A binder at this site has to pair with several arginines and carboxylates while also covering the aromatic and aliphatic side chains among them. The site spans strands and loops of a DUF38 domain-containing protein from Caenorhabditis remanei, and the binder is an antibody Fv. All structures and binding changes here are computed, and none is confirmed by measurement.

Target sequence: MEYKEVEKAEMRRMMDSDQWKEGKRFEFSGGPQFPVSIDNLAHLDSFRVDMKTLTNADLVMIRDILLKSTNISFGDFYMIHPIRLSDASKVFGSLNSVNSIIVKHPNPMFKFKISIDRRHFYIEKVSC

Starting Fv: VH: EVQLVESGGGLVQPGGSLRLSCAASGFTFSRSTMSWVRQAPGKGLEWVANIGTYSSSSYYLDSLKGRFTISRDNAKNSLYLQMNSLRAEDTAVYYCAREPPFDPDEKYPWGQGTLVTVSS VL: DIQMTQSPSSLSASVGDRVTITCRASQGIDDDLAWYQQKPGKAPKLLLYAADTLQSGVPSRFSGSGSGTDFTLTISSLQPEDFATYYCQQLYDYPETFGQGTKVEIK

Structure prediction before any mutation:
């Protein structure tokens, strides 16, 4: 079994557990890249995961997850290959002078702030 | 004032261990990616390891993986390098550095370095 | 791993000369390249990052260009304090490799 297949099998076993289904926080970092689709993070309150990168499809999926989310308060994607800011702008709109942007939510009580560092894509829930 | 100060270098025998420390001040350490870089006497710069904003996102030069461990304590604004099973070729000045982001107005210092000598 | 090759390894120049140092990556690294200056016995000093972005406090005679695989550091009019060793570093992927250095010496 190749390394990626072992990581996927271990992740699937964890995702079948009661701990995962009821989990609020999740961290998958310290070497291996998160081996499954990022939509598996949508039920969590907070997460930190290492990624090879965030593809344009990943960025669209993040946008769609955030528009539906009632629970995410914090997210941190660590990227081994940095994304281009122009790619993020195509999905989320123009970044400000500190490389952040507000993503509006259908619930007017809060919004999401996305902040991009060279290696980090941060998501924070912000009260209105 | 932005500063990085390394400590913990010294003379050690082959097979020994040292722990290097780097104290940071004047910037938001907890939101900064940090690096260790070394320079053997008379040689060029060699990247050793990076650590993201939390200790679990760490990456190493392949030849050092398993012997060296990078870590951080955000509450103490401190970066560490644990070096085990040291060899003569590990003799170098070790620098800690803040990895450059996108913003030219931020300062991205290197420390002044700490010398590690591995010799019988 | 991404190999970084600097050229030349050393050069001799006079004060006032235009100096050009090149750095070639073994694969594309976009603009994720930094340049450093190091004087004997001192820590490296960041000059440029993102290939062409001048760090605050660095004199404007330093400039950078390039993207992809081929990068250039230029010193438009060499000053006495510019005699040093210069390194490039790619920041695109791990390991974040350096070039071997270019020593700039007085002619």
């Amino acid at each position: 079994m190749e390394y990626k297949e072992v990581e996927k099998a271990e992740m699937r076993r964890m995702m079948d557990s009661d701990q995962w289904k009821e989990g609020k926080r999740f961290e998958f970092s310290g070497g291996p890249q998160f081996p499954v689709s990022i939509d598996n993070l949508a039920h969590l309150d907070s997460f930190r995961v290492d990624m090879k990168t965030l593809t344009n499809a990943d960025l669209v999926m993040i946008r769609d997850i955030l528009l539906k989310s009632t629970n995410i308060s914090f997210g941190d994607f660590y990227m081994i290959h940095p994304i281009r800011l122009s790619d993020a702008s195509k999905v989320f709109g123009s970044l400000n002078s500190v490389n952040s942007i507000i993503v509006k939510h259908p619930n007017p009580m809060f919004k999401f702030k996305i902040s991009i560092d060279r290696r980090h894509f941060y998501i924070e829930k912000v009260s209105c | 004032e932005v500063q990085l100060v390394e400590s913990g270098g010294g003379l050690v025998q082959p097979g020994g261990s040292l722990r290097l420390s780097c104290a940071a001040s004047g910037f938001t350490f907890s939101r900064s990616t940090m690096s260790w870089v070394r320079q053997a006497p008379g040689k060029g710069l060699e990247w050793v390891a990076n650590i993201g904003t939390y200790s679990s996102s760490s990456y190493y030069l392949d030849s050092l993986k398993g012997r060296f461990t990078i870590s951080r304590d955000n509450a103490k604004n401190s970066l560490y390098l644990q070096m085990n099973s040291l060899r003569a070729e590990d003799t170098a000045v070790y620098y800690c550095a803040r990895e450059p982001p996108f913003d030219p107005d931020e300062k991205y210092p290197w420390g002044q370095g700490t010398l590690v000598t591995v010799s019988s | 791993d991404i190999q970084m090759t600097q050229s030349p390894s050393s050069l001799s120049a006079s004060v006032g000369d235009r100096v050009t140092i090149t750095c070639r990556a073994s694969q594309g690294i976009d603009d994720d390249l930094a340049w450093y200056q190091q004087k004997p016995g001192k820590a490296p000093k960041l000059l440029l990052y993102a290939a062409d972005t001048l760090q605050s406090g660095v004199p404007s005679r330093f400039s950078g260009s390039g993207s992809g695989t081929d990068f250039t550091l230029t010193i438009s009019s060499l000053q006495p304090e510019d005699f040093a060793t210069y390194y490039c570093q790619q920041l695109y992927d791990y390991p974040e490799t350096f070039g071997q250095g270019t020593k700039v010496e007085i002619k």

Antibody residues carry H: for the heavy chain or L: for the light chain and are numbered sequentially along each. Target residues have no prefix, so H81 is a target histidine. Each design is built from, and compared with, the incumbent, the best design so far.

## Design 1: H:T53→Y and H:S58→T

The predicted effect of H:T53→Y with H:S58→T, both in CDR-H2, is positive, and the pair is carried forward. H:Y53 keeps the packing and backbone hydrogen bond with H120 and trades a hydrogen bond to Y122 for one to D117, while H:R31 now bonds to Y122. H:T58 loses the serine's glancing contact with G30 and G31. Tyrosine's longer reach may explain the gain, but neither change is tested alone.

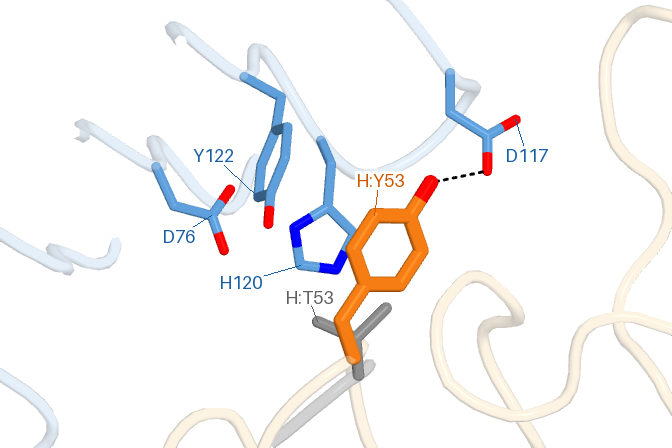
H:T53→Y near D117, H120 and Y122, with the old side chain gray, the new one orange and target residues blue. In every panel, a dashed line is a polar contact in that particular model; a bond that most other predictions lack is treated as absent in the text.

## Design 2: H:G52→T

For H:G52→T, the computed verdict is strongly detrimental. This CDR-H2 glycine just grazes Y78 and H120, and the variant cannot be placed reliably on the target. There may be no room for a branched side chain.

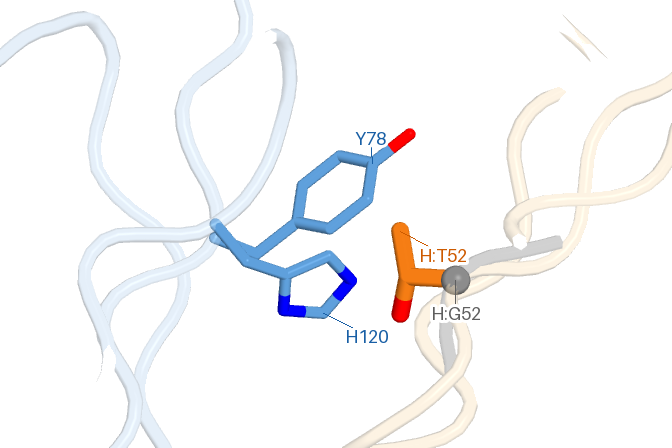
H:G52→T overlaid on the earlier pose, beside Y78 and H120.

## Design 3: H:E99→N and L:D93→I

H:E99→N with L:D93→I is predicted to be a much worse binder. In the incumbent, H:E99 of CDR-H3 forms a salt bridge with R119, and L:D93 of CDR-L3 rests against H81. The variant has no dependable model, so the lost negative charge is only a possible cause, and neither change can be singled out.

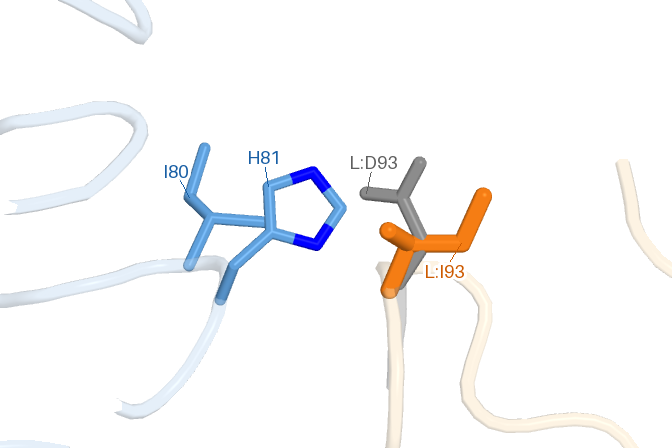
L:D93→I overlaid on the earlier pose, beside I80 and H81.

## Design 4: L:Y92→D

Applied to the incumbent, L:Y92→D is expected to yield a looser binder. This CDR-L3 position keeps its backbone hydrogen bond to H81 but swaps ring packing for a side-chain hydrogen bond. Covering the histidine appears to be worth more than the added polar contact.

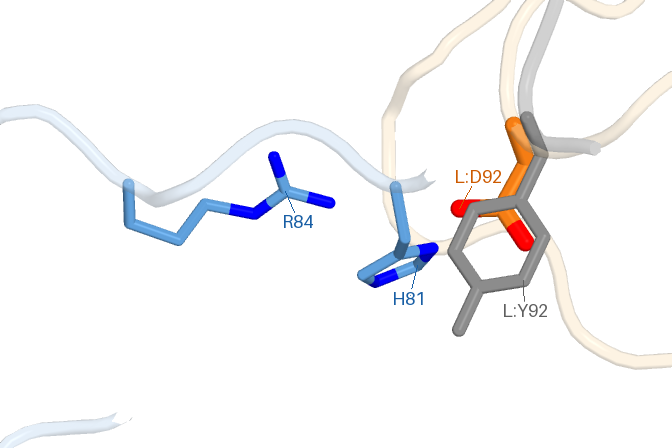
L:Y92→D with H81 and R84.

## Design 5: H:Y53→D

Computationally, H:Y53→D binds far less favorably than the incumbent. The tyrosine lies against H120 and hydrogen-bonds to D117, whereas the variant's placement is uncertain. Aspartate removes the ring and would bring a negative charge near D117, which plausibly repels it.

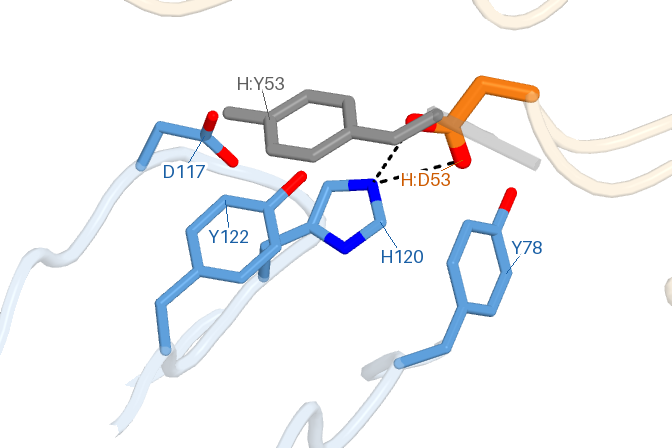
H:Y53→D with Y78, D117, H120 and Y122.

## Design 6: H:Y53→G and L:Y92→E

H:Y53→G with L:Y92→E looks like a large step backward in the prediction. The changes remove the rings that cover H120 and H81, respectively, and no trustworthy pose emerges. Uncovering both histidines may be the cause, though this design cannot apportion the loss.

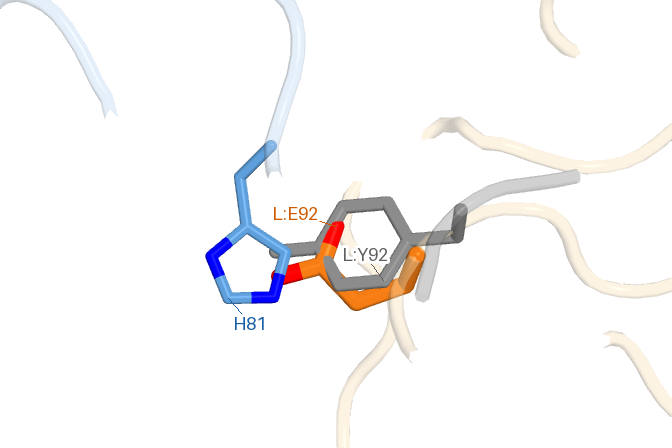
L:Y92→E beside H81.

## Design 7: H:S57→T and H:Y59→P

The modelled effect of H:S57→T with H:Y59→P is negative. Both original CDR-H2 residues hydrogen-bond to D50 and lean on Y78, and H:Y59 also reaches I80. Afterward, H:T57 makes only a backbone hydrogen bond to D50, and H:P59 has no lasting contact. Proline may also distort the backbone, but its share of the loss is not isolated.

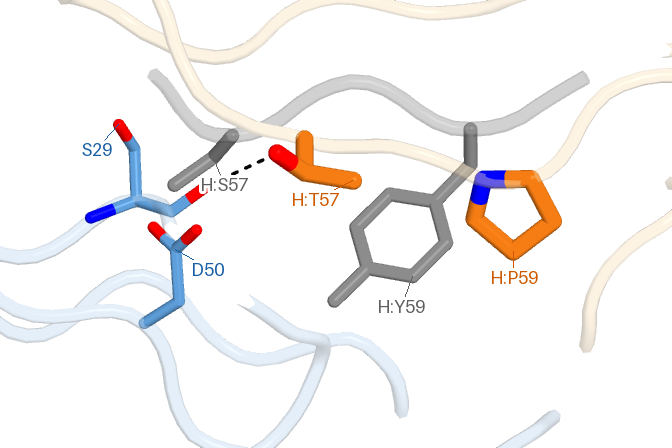
H:S57→T and H:Y59→P near S29 and D50, with the old binder overlaid on the new pose.

## Design 8: H:F102→P

The verdict on H:F102→P is detrimental for predicted binding. This CDR-H3 phenylalanine sits among L85, I116, D117 and R118. Proline keeps the other neighbors but loses I116, suggesting that it is too small to fill this partly hydrophobic patch.

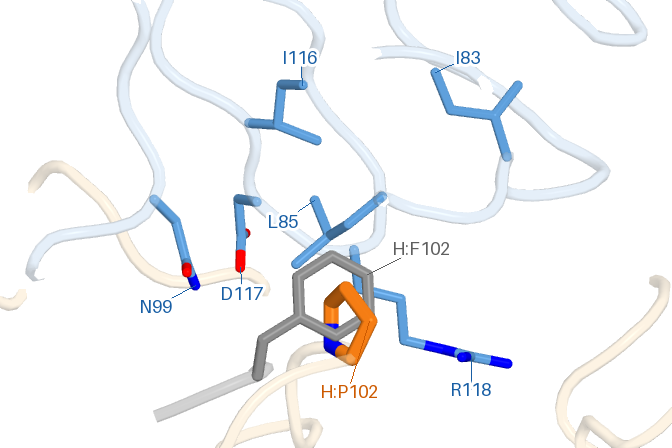
H:F102→P among L85, I116, D117 and R118.

## Design 9: H:E99→L

By computation, H:E99→L is probably a worse binder. Leucine still lies against R118 and R119 but cannot form the glutamate's salt bridge to R119. With packing preserved, the missing charge is the likely cost.

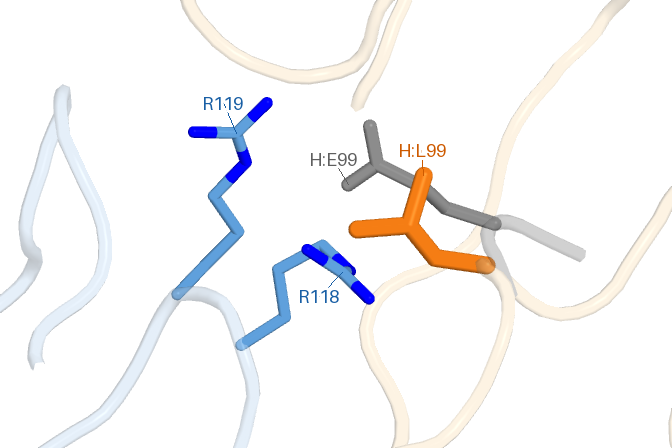
H:E99→L beside R118 and R119.

## Design 10: H:Y53→G

On its own, H:Y53→G yields a looser binder in the model. The backbone hydrogen bond to H120 survives, but the ring packing and the bond to D117 go, and H:R31 loses hold of Y122 and E124. The drop is smaller than in design 6, which suggests that L:Y92→E adds to the damage there.

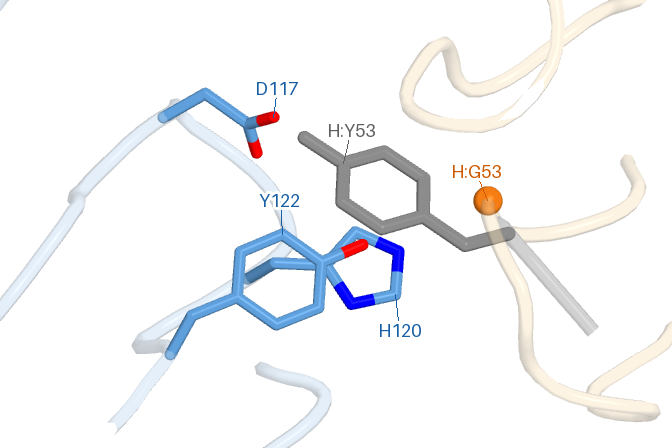
H:Y53→G with D117, H120 and Y122.

## Design 11: H:Y54→F

Computationally, H:Y54→F binds more favorably than the incumbent and replaces it. The CDR-H2 tyrosine touches R48 and F74, and phenylalanine extends this to D76 and H120, although H:R31 loses its salt bridge to E124. The tyrosine hydroxyl has had no hydrogen bond to R48 since design 1. Removing it may spare the cost of burying an unpaired polar group and let the ring settle closer.

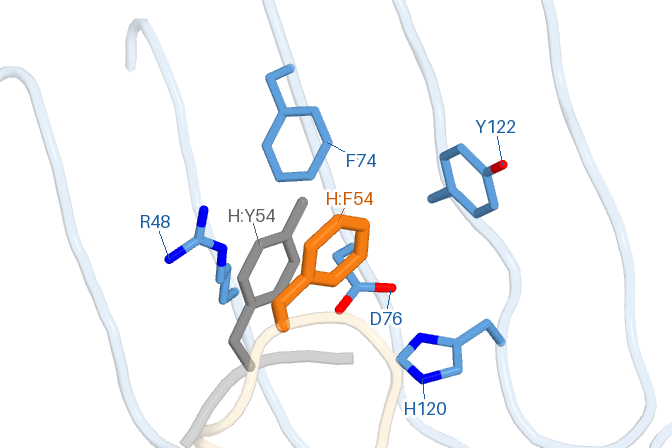
H:Y54→F among R48, F74, D76, H120 and Y122.

## Design 12: H:E99→Q

H:E99→Q looks like a step backward for predicted affinity. Glutamine stays against R118, but the salt bridge to R119 disappears. Since glutamine has nearly the shape of glutamate, this points to charge more directly than the leucine does.

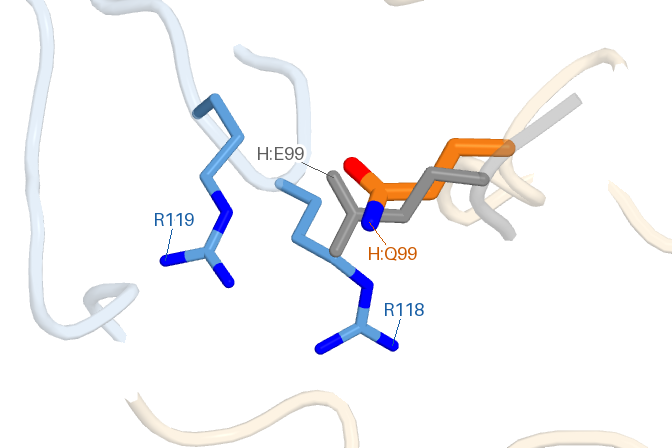
H:E99→Q beside R118 and R119.

## Design 13: L:D30→Y

The computed effect of L:D30→Y is positive, making this the new incumbent. The CDR-L1 position gives up a salt bridge with R84 and lays a ring against it instead, while L:Y92 gains a hydrogen bond to H81 and contact with P82. L:D31 and L:D32 both pair with R84 in this design, so packing may be more useful here than another carboxylate.

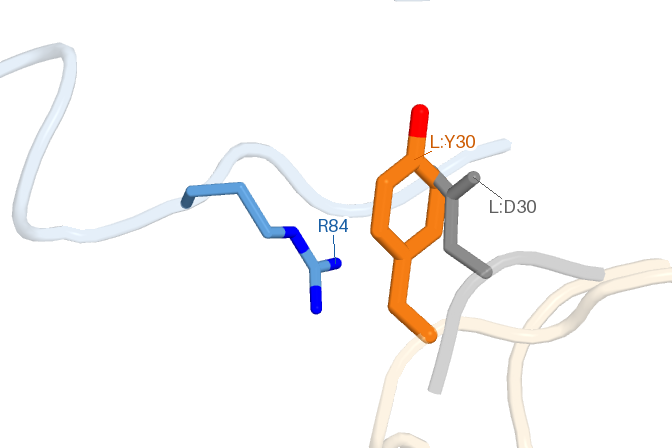
L:D30→Y beside R84.

## Design 14: H:F102→K and L:Y30→W

For H:F102→K with L:Y30→W, the predicted verdict is detrimental. H:K102 touches only P82, abandoning the patch around L85 and I116 and the backbone hydrogen bonds to N99 and D117. L:W30 still covers R84, but L:D31 and L:D32 lose their salt bridges to it. Lysine seems ill suited to a hydrophobic patch next to R118, though either change could contribute.

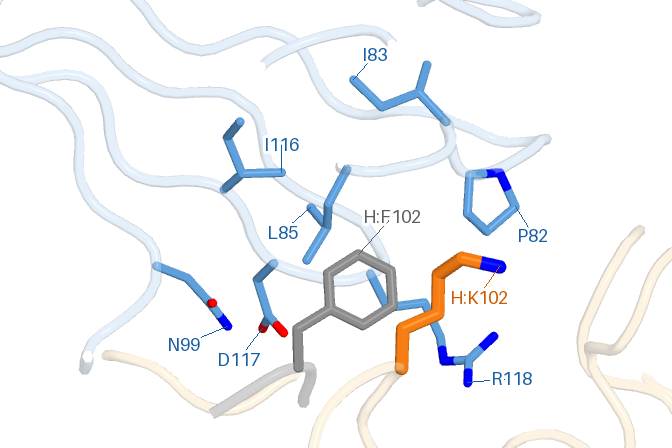
H:F102→K with P82, L85, N99, I116, D117 and R118.

## Design 15: H:Y53→H and H:E99→Y

H:Y53→H with H:E99→Y is expected to be a much worse binder. H:H53 reproduces the tyrosine's contacts with D117 and H120. H:Y99 touches and hydrogen-bonds to R119, but the incumbent's salt bridges from this position to R118 and R119 are gone. Lost charge fits the other replacements of H:E99, yet the extra penalty could come from either change.

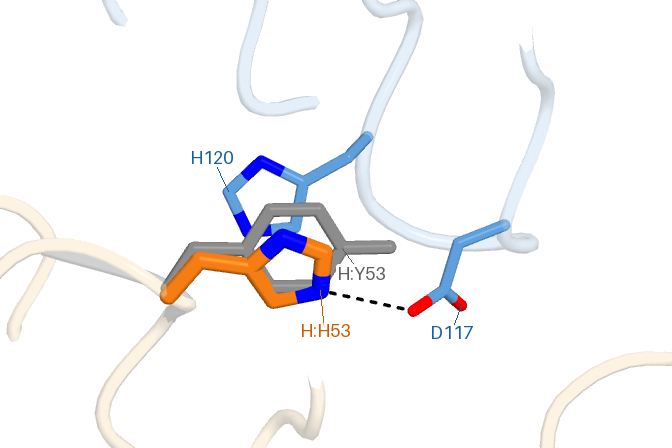
H:Y53→H beside D117 and H120.

## Design 16: L:D93→S

Applied to the incumbent, L:D93→S is predicted to yield a looser binder. Serine keeps a hydrogen bond to H81 but loses the aspartate's packing, and neighboring L:Y92 loses its own hydrogen bond to H81. The larger, charged side chain may help hold CDR-L3 against the histidine.

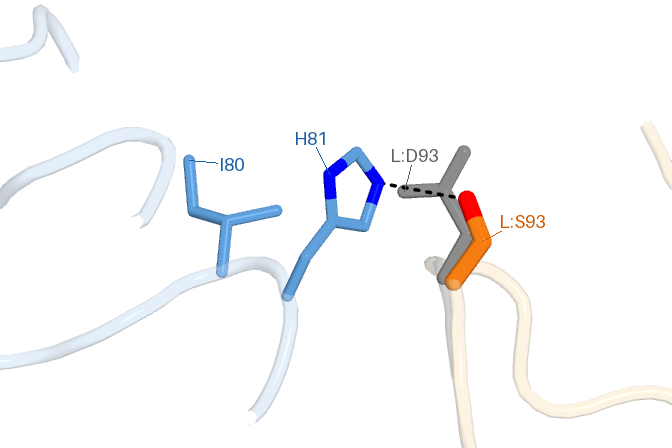
L:D93→S with I80 and H81.

## What the predictions favor

The best overall is design 13, which carries H:T53→Y, H:Y54→F, H:S58→T and L:D30→Y. It is predicted to bind far better than the starting Fv, and its interface is modelled with confidence.

Final Fv: VH: EVQLVESGGGLVQPGGSLRLSCAASGFTFSRSTMSWVRQAPGKGLEWVANIGYFSSSTYYLDSLKGRFTISRDNAKNSLYLQMNSLRAEDTAVYYCAREPPFDPDEKYPWGQGTLVTVSS VL: DIQMTQSPSSLSASVGDRVTITCRASQGIYDDLAWYQQKPGKAPKLLLYAADTLQSGVPSRFSGSGSGTDFTLTISSLQPEDFATYYCQQLYDYPETFGQGTKVEIK

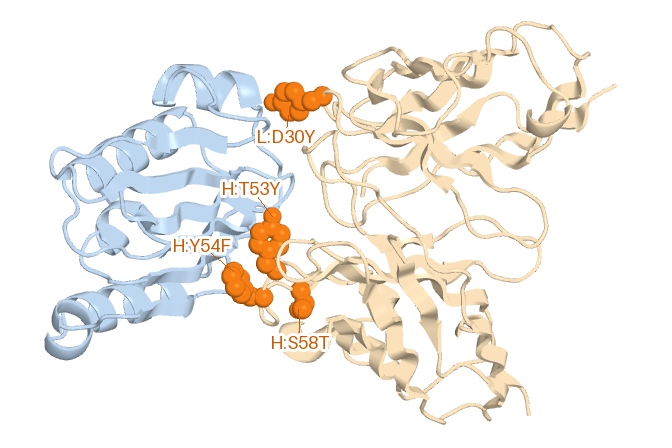
The final complex, with the target pale blue, the binder pale orange and side chains that differ from the start as orange spheres.

The predictions favor carboxylates facing R118 and R119. H:E99 is the best tested, since neither leucine nor glutamine can stand in for it, and L:D32 and L:E96 complete that network. At R84, which L:D31 and L:D32 pair with, tyrosine at L:30 is preferred to a further acid.

Aromatic rings carry much of the rest. The models favor tyrosine at H:53 against D117 and H120, phenylalanine at H:54 against R48 and D76, and phenylalanine at H:102 reaching L85 and I116. H81 is best served by tyrosine at L:92 beside aspartate at L:93. H:S57 and H:Y59, tested only together, supply hydrogen bonds to D50 and cover Y78.

The predictions disfavor neutralizing H:E99, replacing H:Y53 or L:Y92 with an acid, shrinking H:Y53 or H:F102, and putting threonine in place of H:G52.